Scientist: The target is a DUF503 domain-containing protein from Eubacteriales, and the binder is a nanobody.

Target sequence: MTTLSARLTFYIPYSVSLKDKRQVCRSLVEKTRNRFNVSIAEVDTQDAHKTLTLGIAVVSGDTAHAQRSLNQIIRFMEEHAEAELIDIEEGA

Starting nanobody: DVQLVESGGGVVQPGGSLRLSCVASGYTVSNLFMGWYRQAPGKEREKVAHIAKPDLIFYADSAKGRFTISRDESKNTVYLQMNSLRPEDTAAYYCRANRKTTIIAYWGQGTLVTVSS

Structure prediction before any mutation:
């Protein structure tokens, strides 16, 4: 059994409030959960209105499958976020 | 496969300056997320600076105003200019890169910075 996780950091240039960020966050989380079986939450930068840091995690019986799934999710989030992806870090 | 080689570390007095270099090979730096991390003995590795693209740069609070990350695409190199160095900046400094859309990270072997009298 393999659990893989990632931290994704997004930049929202037009955001001027936490309300603006929350809208971007909710939209992206909803789209991602609708498409994939993934655990997802905001894990850092909660008090920064231009920066959204999301943690994602998947579990699989096979490491290669888990890696492919995680990469698919990252690609989807980059493509569908109303924000710019600026960093990807392996999670804990 | 991306390979990273750091250089430029050394011993410097407080208030001094150092310029670290990270030469990348196997991939163009313009297509990478790149950053500098540091790890002091007995401490966790921490992000110091990050460059997503030339006009999108981020610094840790401890580095802000003193450190500058930059990129030279002609040399496939990322730099960290460190000014007003303090003893607490003493650490091994590591260059990190990842290709966009994957979790796979590449690390250099590190360069040691010592700030002491």

Where does the nanobody sit?

Colleague: Along the target strand running from Glu84 to Glu90, beside a helix carrying Leu70. All complexes and outcomes here are computed, not measured. Numbering is sequential along each chain, with no antibody scheme.

Binder Phe33 in CDR1 lies across target Leu85 to Ile88. In CDR2, His50 hydrogen-bonds to the backbone of target Ile86, while binder Ala52, Leu56 and Phe58 gather around that residue and Lys53 pairs with target Glu84. In CDR3, Arg96 reaches target Asp87, and Ile103 rests against target Ala6, Leu70 and Ile88. Framework Tyr37 hydrogen-bonds to target Glu89, and framework Lys47 forms salt bridges with target Asp87 and Glu89.

Scientist: Each mutant carries edits to the best nanobody so far, the parent sequence, and is compared with it. How does His50→Gln/Arg96→Lys fare?

Colleague: It is disfavored by the calculation. In the parent sequence, both residues hydrogen-bond to the target strand's backbone, and Arg96 also pairs with target Asp87. The mutant has no reliable placement, so its contacts cannot tell us which edit is responsible.

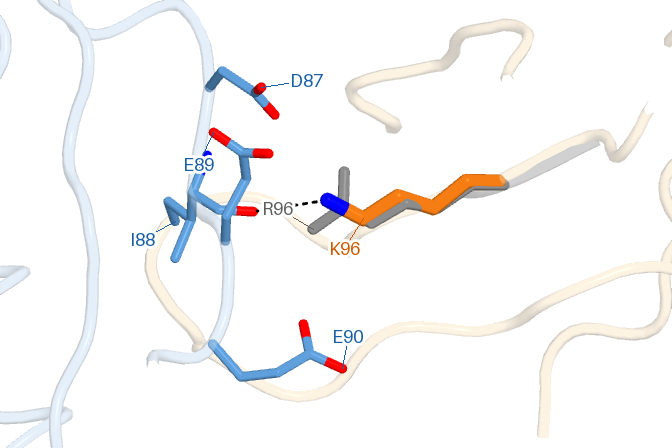
Arg96→Lys beside target Asp87 to Glu90, with the old side chain gray, the new one orange and target residues blue. Throughout, dashed lines are the polar contacts of just the one model drawn; some don't hold up in repeat predictions, and the text doesn't count them.

Scientist: What about Phe33→Asn/Thr101→Ile/Ile103→Arg?

Colleague: A large predicted loss, with no dependable complex. Binder Thr101 only grazes the target, but Phe33 and Ile103 both cover target Ile88 and its hydrophobic neighbours. Putting polar and charged groups there plausibly spoils that packing.

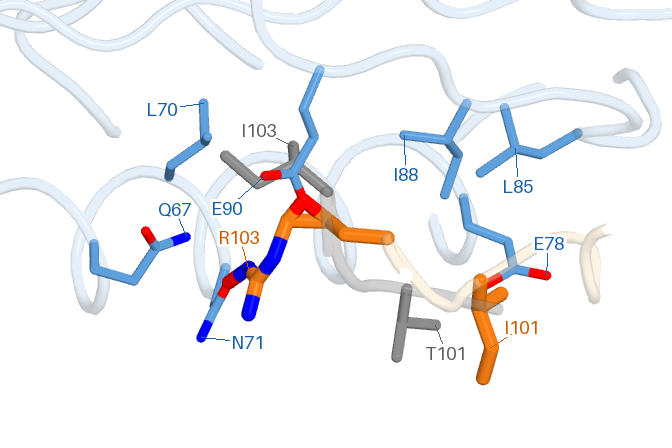
Ile103→Arg and Thr101→Ile near target Leu70, Asn71, Glu78 and Ile88.

Scientist: And Phe33→Tyr/Thr102→Ile?

Colleague: The prediction is essentially unchanged, so the parent sequence stays. Binder Tyr33 keeps the ring's packing and adds a hydrogen bond to the backbone of target Leu85, while Ile102 in CDR3 settles against target Asn71. The extra contacts bring no clear advantage.

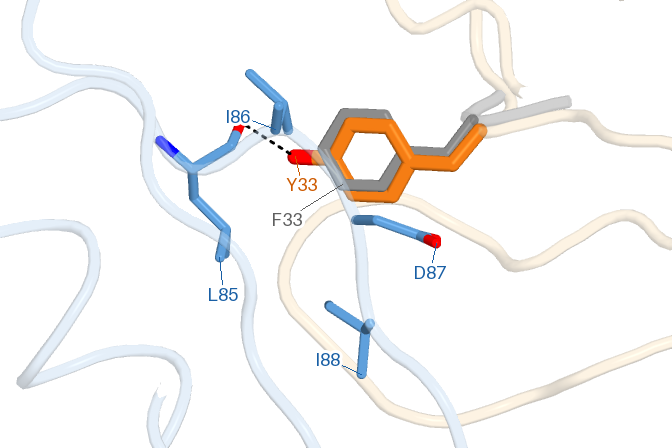
Phe33→Tyr beside target Leu85 to Ile88.

Scientist: What happens with Phe33→Tyr/Ala52→Val/Leu56→Tyr?

Colleague: It is predicted to destabilize the complex greatly, leaving the pose uncertain. Since Tyr33 is tolerated in the previous mutant, suspicion falls on CDR2. Binder Ala52 and Leu56 both touch target Ile86, and bulkier replacements may crowd it.

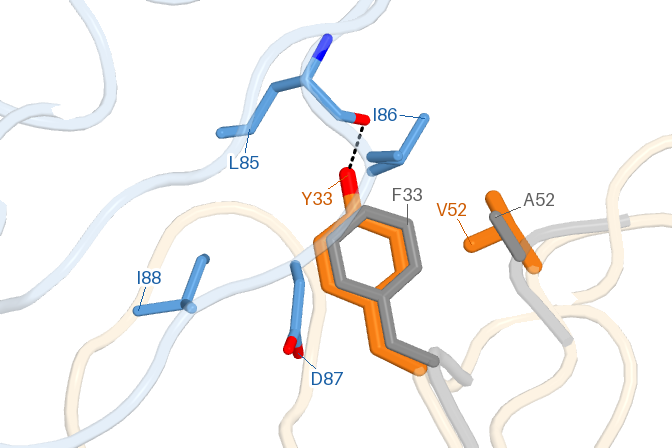
Phe33→Tyr and Ala52→Val near target Leu85 to Ile88.

Scientist: How does His50→Asn/Phe58→Tyr/Asn98→Ser compare?

Colleague: It comes out about level and is not kept. Binder Asn50 preserves histidine's hydrogen bond to the backbone of target Ile86. Tyr58 gives up firm contact with target Tyr11 and Ile86, whereas Ser98 in CDR3 gains a bond to the backbone of target Ile88. These changes may offset each other.

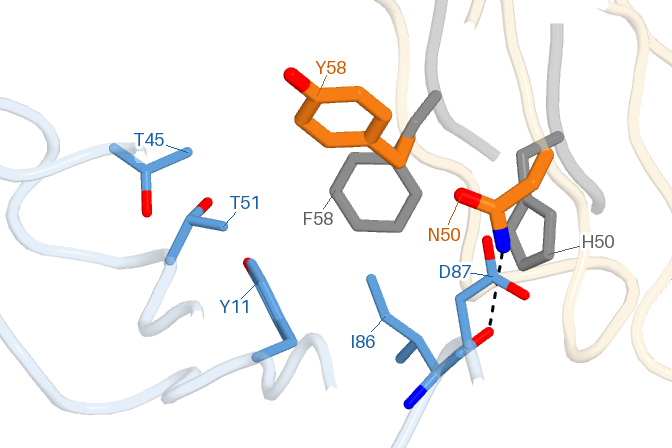
His50→Asn and Phe58→Tyr near target Tyr11, Ile86 and Asp87.

Scientist: What of Phe33→Trp/Arg99→Val/Thr102→Val?

Colleague: The calculation is indifferent, and the parent sequence stands. Binder Trp33 covers the same stretch as phenylalanine, suggesting room for a larger ring. The CDR3 valines make no lasting contact, but the residues they replace only brush the target.

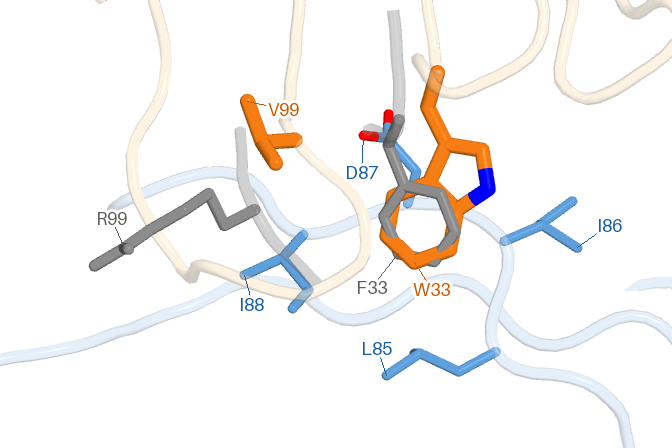
Phe33→Trp and Arg99→Val with target Leu85 to Ile88.

Scientist: And Leu56→Asp/Thr102→Ala?

Colleague: The calculation strongly disfavors it and finds no convincing arrangement. Binder Thr102 has little contact to lose, but Leu56 lies against target Tyr11 and Ile86. Aspartate removes that hydrophobic surface and may be repelled by nearby target Glu84.

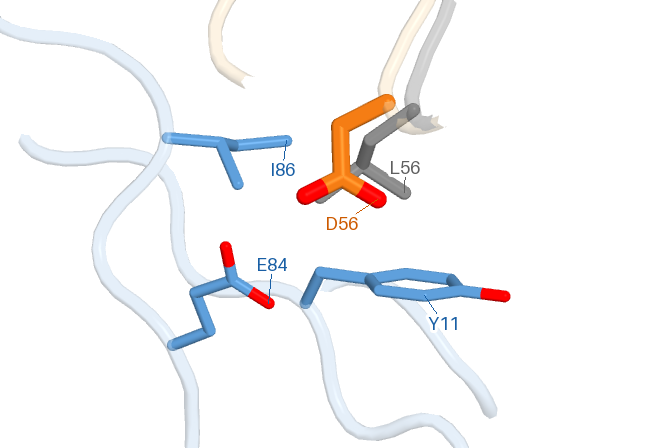
Leu56→Asp near target Tyr11, Glu84 and Ile86.

Scientist: How about Ala52→Met/Phe58→Ser/Ile103→Trp?

Colleague: The predicted loss is large. Serine cannot replace the ring of binder Phe58 against target Tyr11 and Ile86, while methionine and tryptophan may overfill the spaces by target Ile86 and Ile88. Without a trustworthy pose, these remain inferences.

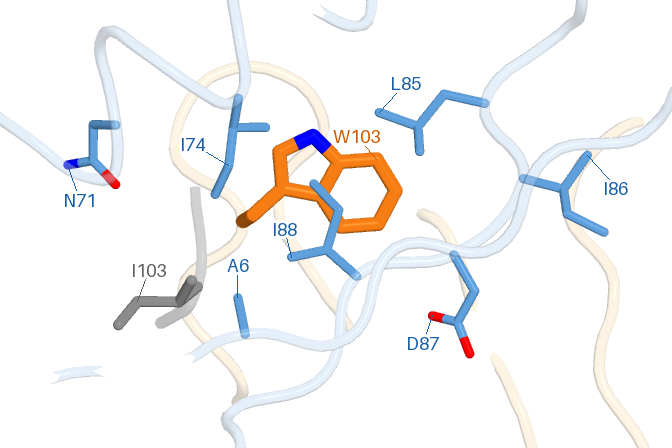
Ile103→Trp, overlaid on the parent sequence's pose, near target Ala6, Asn71, Ile74 and Ile88.

Scientist: What does Lys53→Ser/Asn98→Tyr/Thr102→Val do?

Colleague: It is predicted to destabilize the complex severely, and no clear placement emerges. Serine cannot keep binder Lys53's salt bridge to target Glu84, and Tyr98 adds bulk where asparagine only skims the target strand. Either could matter; Val102 is less suspect, being tolerated in an earlier mutant.

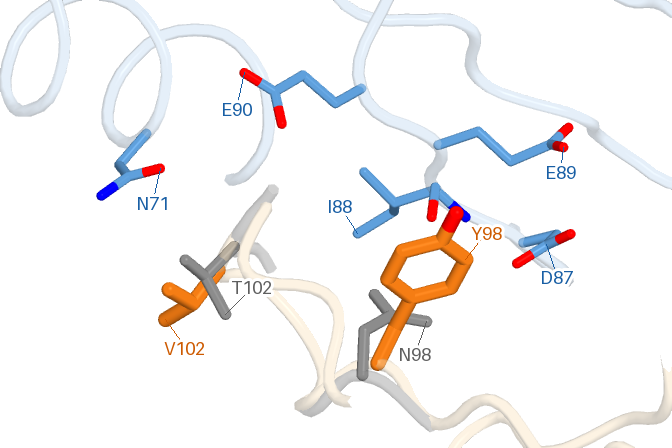
Asn98→Tyr and Thr102→Val, overlaid on the parent sequence's pose, near target Asn71 and Asp87 to Glu90.

Scientist: What about Leu56→Arg/Ile103→Val/Ala105→Gly?

Colleague: A predicted gain, and this becomes the parent sequence. Binder Arg56 retains contact with target Tyr11 and trades packing against target Ile86 for a salt bridge with Glu84. That fits the idea that aspartate's charge is unsuitable here. The smaller Val103 keeps isoleucine's partners and also touches target Glu90, while binder position 105 makes no steady contact before or after. The new charge pair is a plausible cause, though no edit is isolated.

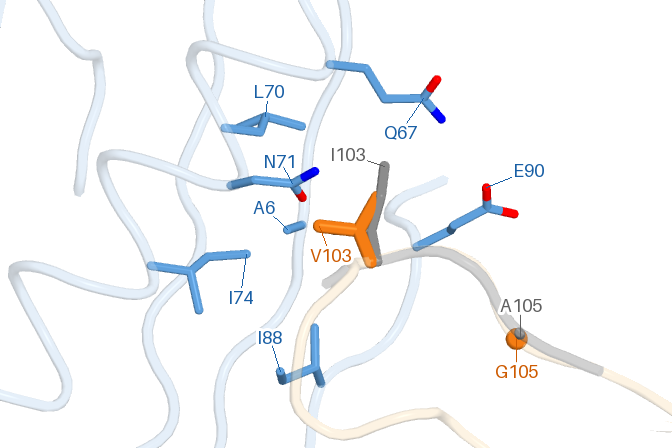
Ile103→Val and Ala105→Gly with target Ala6, Leu70, Ile88 and Glu90.

Scientist: And Phe33→Gly/Arg56→Ser/Thr102→Asn?

Colleague: It is heavily disfavored by the calculation, with no settled pose. Glycine removes the side chain covering target Leu85 to Ile88, and serine cannot form the salt bridge to target Glu84. Those losses probably outweigh any effect at the lightly engaged binder position 102.

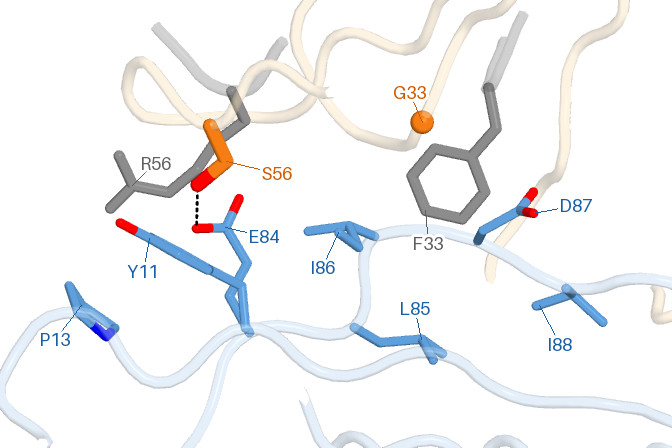
Arg56→Ser and Phe33→Gly near target Tyr11 and Glu84 to Ile88.

Scientist: How does Ala52→Ile/Lys100→Leu/Thr101→Tyr fare?

Colleague: The modelled interface deteriorates sharply. Binder Tyr101 gains packing along the target helix and a hydrogen bond to target Glu78, and Leu100 gives up only a faint contact. But Ile52 loses alanine's fit against target Ile86, binder Lys53 parts from target Glu84, and binder Arg56 leaves target Tyr11. Bulk at position 52 may displace CDR2, consistent with the valine and methionine mutants.

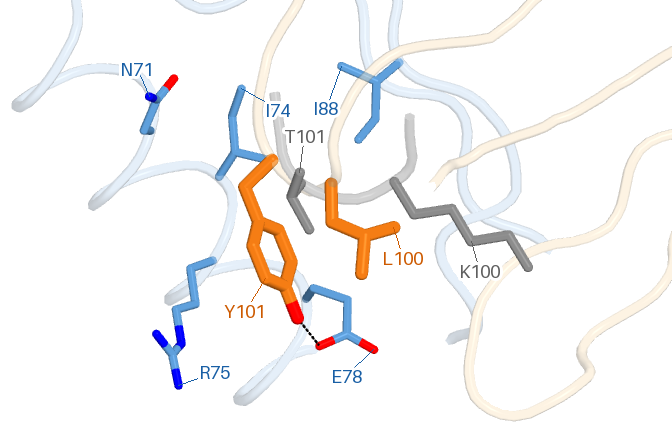
Thr101→Tyr and Lys100→Leu near target Ile74, Arg75, Glu78 and Ile88.

Scientist: What happens with Arg96→Lys/Thr102→Tyr?

Colleague: It is favored by the calculation, and both edits carry forward. Binder Lys96 keeps the hydrogen bond to the backbone of target Ile88 but loses the salt bridge to target Asp87. Tyr102 only grazes the target, although neighbouring Thr101 now lies against target Ile74, Arg75 and Glu78. The edited residues' own contacts do not explain the gain; a shift of CDR3 toward the helix might. Lys96 also appears in the disfavored mutant with Gln50, so that result cannot condemn it alone.

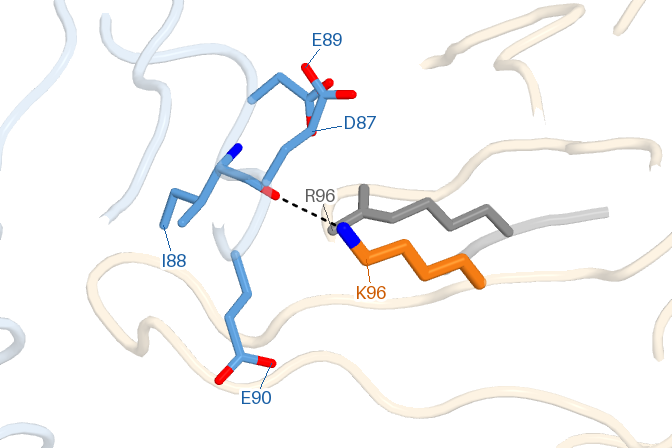
Arg96→Lys beside target Asp87 to Glu90.

Scientist: And Phe33→Leu/Arg56→Gln/Phe58→Tyr?

Colleague: A large predicted loss. Binder Leu33 covers the same strand residues, but Gln56 replaces the salt bridge to target Glu84 with a hydrogen bond, and both Gln56 and Tyr58 lose target Tyr11. Binder His50 also loses its bond to the target backbone. A loosened CDR2 is the likely explanation, despite new framework contacts.

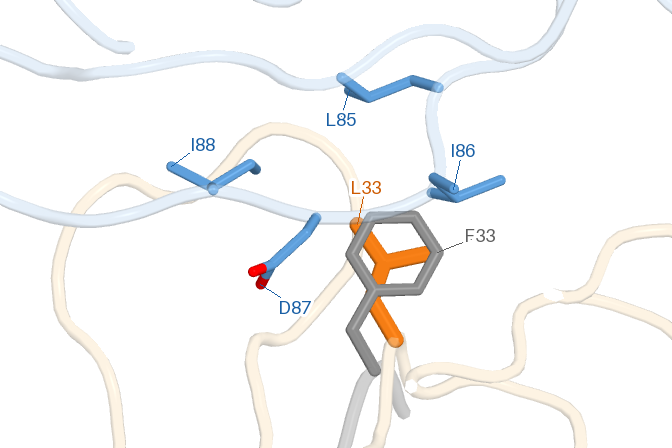
Phe33→Leu beside target Leu85 to Ile88.

Scientist: What of Phe33→Met/Thr101→Gly/Ile104→Phe?

Colleague: The modelled interface improves, giving a new parent sequence. Binder Met33 still covers target Ile86 to Ile88. In CDR3, Phe104 extends isoleucine's contact with target Gln67 to Leu4 and Glu90. Gly101 exchanges side-chain packing for a backbone hydrogen bond to target Arg75. Meanwhile binder Lys100 pairs with target Glu78, and binder Asn98 bonds to the backbone of target Ile88. Glycine may let the loop settle closer, but the credit belongs to the set.

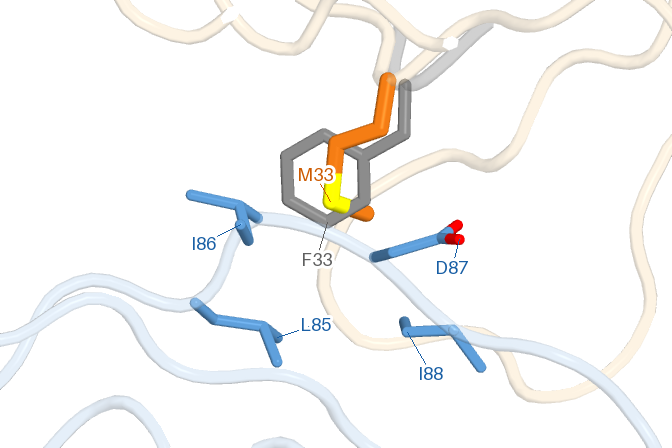
Phe33→Met beside target Leu85 to Ile88.

Scientist: How about His50→Lys/Val103→Phe?

Colleague: The modelled interface deteriorates greatly. Binder Lys50 gains a salt bridge to target Asp87 but forfeits the bond to the backbone of target Ile86. Phe103 leaves target Ile74 and reaches target Leu4, which binder Phe104 now loses, and binder Asn98 loses its backbone partner too. The new contacts seem to displace more useful ones.

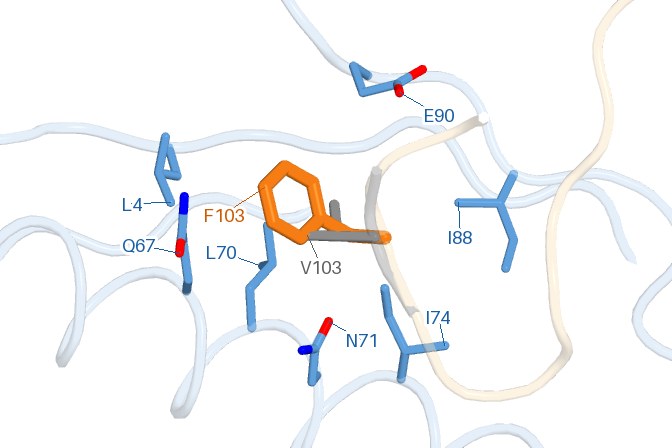
Val103→Phe near target Leu4, Gln67, Leu70, Asn71 and Glu90.

Scientist: And His50→Tyr/Phe58→Ser/Lys96→Gly?

Colleague: It is strongly disfavored by the calculation, without a credible pose. Glycine cannot reproduce binder Lys96's bonds to target Ile88 and, in this parent sequence, Glu90. Serine removes the ring against target Tyr11 and Ile86, and Tyr50 may be too long for histidine's hydrogen bond. Their separate costs are unknown.

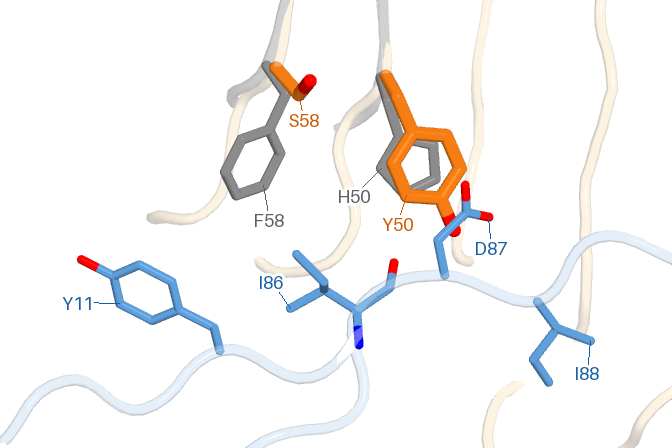
His50→Tyr and Phe58→Ser, overlaid on the parent sequence's pose, near target Tyr11 and Ile86 to Ile88.

Scientist: Which design comes out best overall?

Colleague: The one carrying Phe33→Met/Leu56→Arg/Arg96→Lys/Thr101→Gly/Thr102→Tyr/Ile103→Val/Ile104→Phe/Ala105→Gly. It shows a large predicted gain over the start, with a confidently modelled interface.

Its sequence: DVQLVESGGGVVQPGGSLRLSCVASGYTVSNLMMGWYRQAPGKEREKVAHIAKPDRIFYADSAKGRFTISRDESKNTVYLQMNSLRPEDTAAYYCKANRKGYVFGYWGQGTLVTVSS

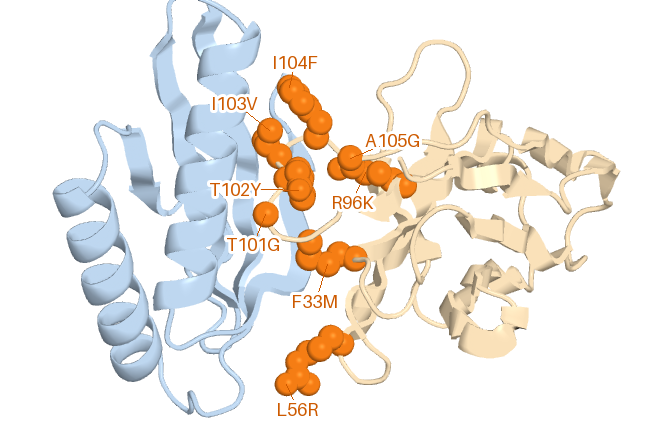
The whole final complex, with the target pale blue, the binder pale orange and side chains that differ from the start as orange spheres.

Scientist: So what does this target want from a binder?

Colleague: The predictions favor hydrophobic cover over its Ile86 and Ile88, together with hydrogen bonds to that strand's backbone. On the binder, that means methionine or an aromatic ring at 33, a small alanine at 52 and phenylalanine at 58. His50, Lys96 and Asn98 supply the hydrogen bonds, and asparagine appears tolerable at 50.

Around that core, they favor positive side chains facing the target's acids: binder Lys53 and Arg56 at target Glu84, Lys47 at target Asp87 and Glu89, Lys96 at target Glu90, and Lys100 at target Glu78. Along the helix, the preferred CDR3 combines Gly101, a compact hydrophobic Val103 and an aromatic Phe104.

The disfavored mutants suggest avoiding bulk at binder position 52, very small or small polar residues at 33, serine at 58, acidic or neutral polar residues at 56, and large aromatic or charged ones at 103. Because the edits come in groups, each of these preferences is an inference.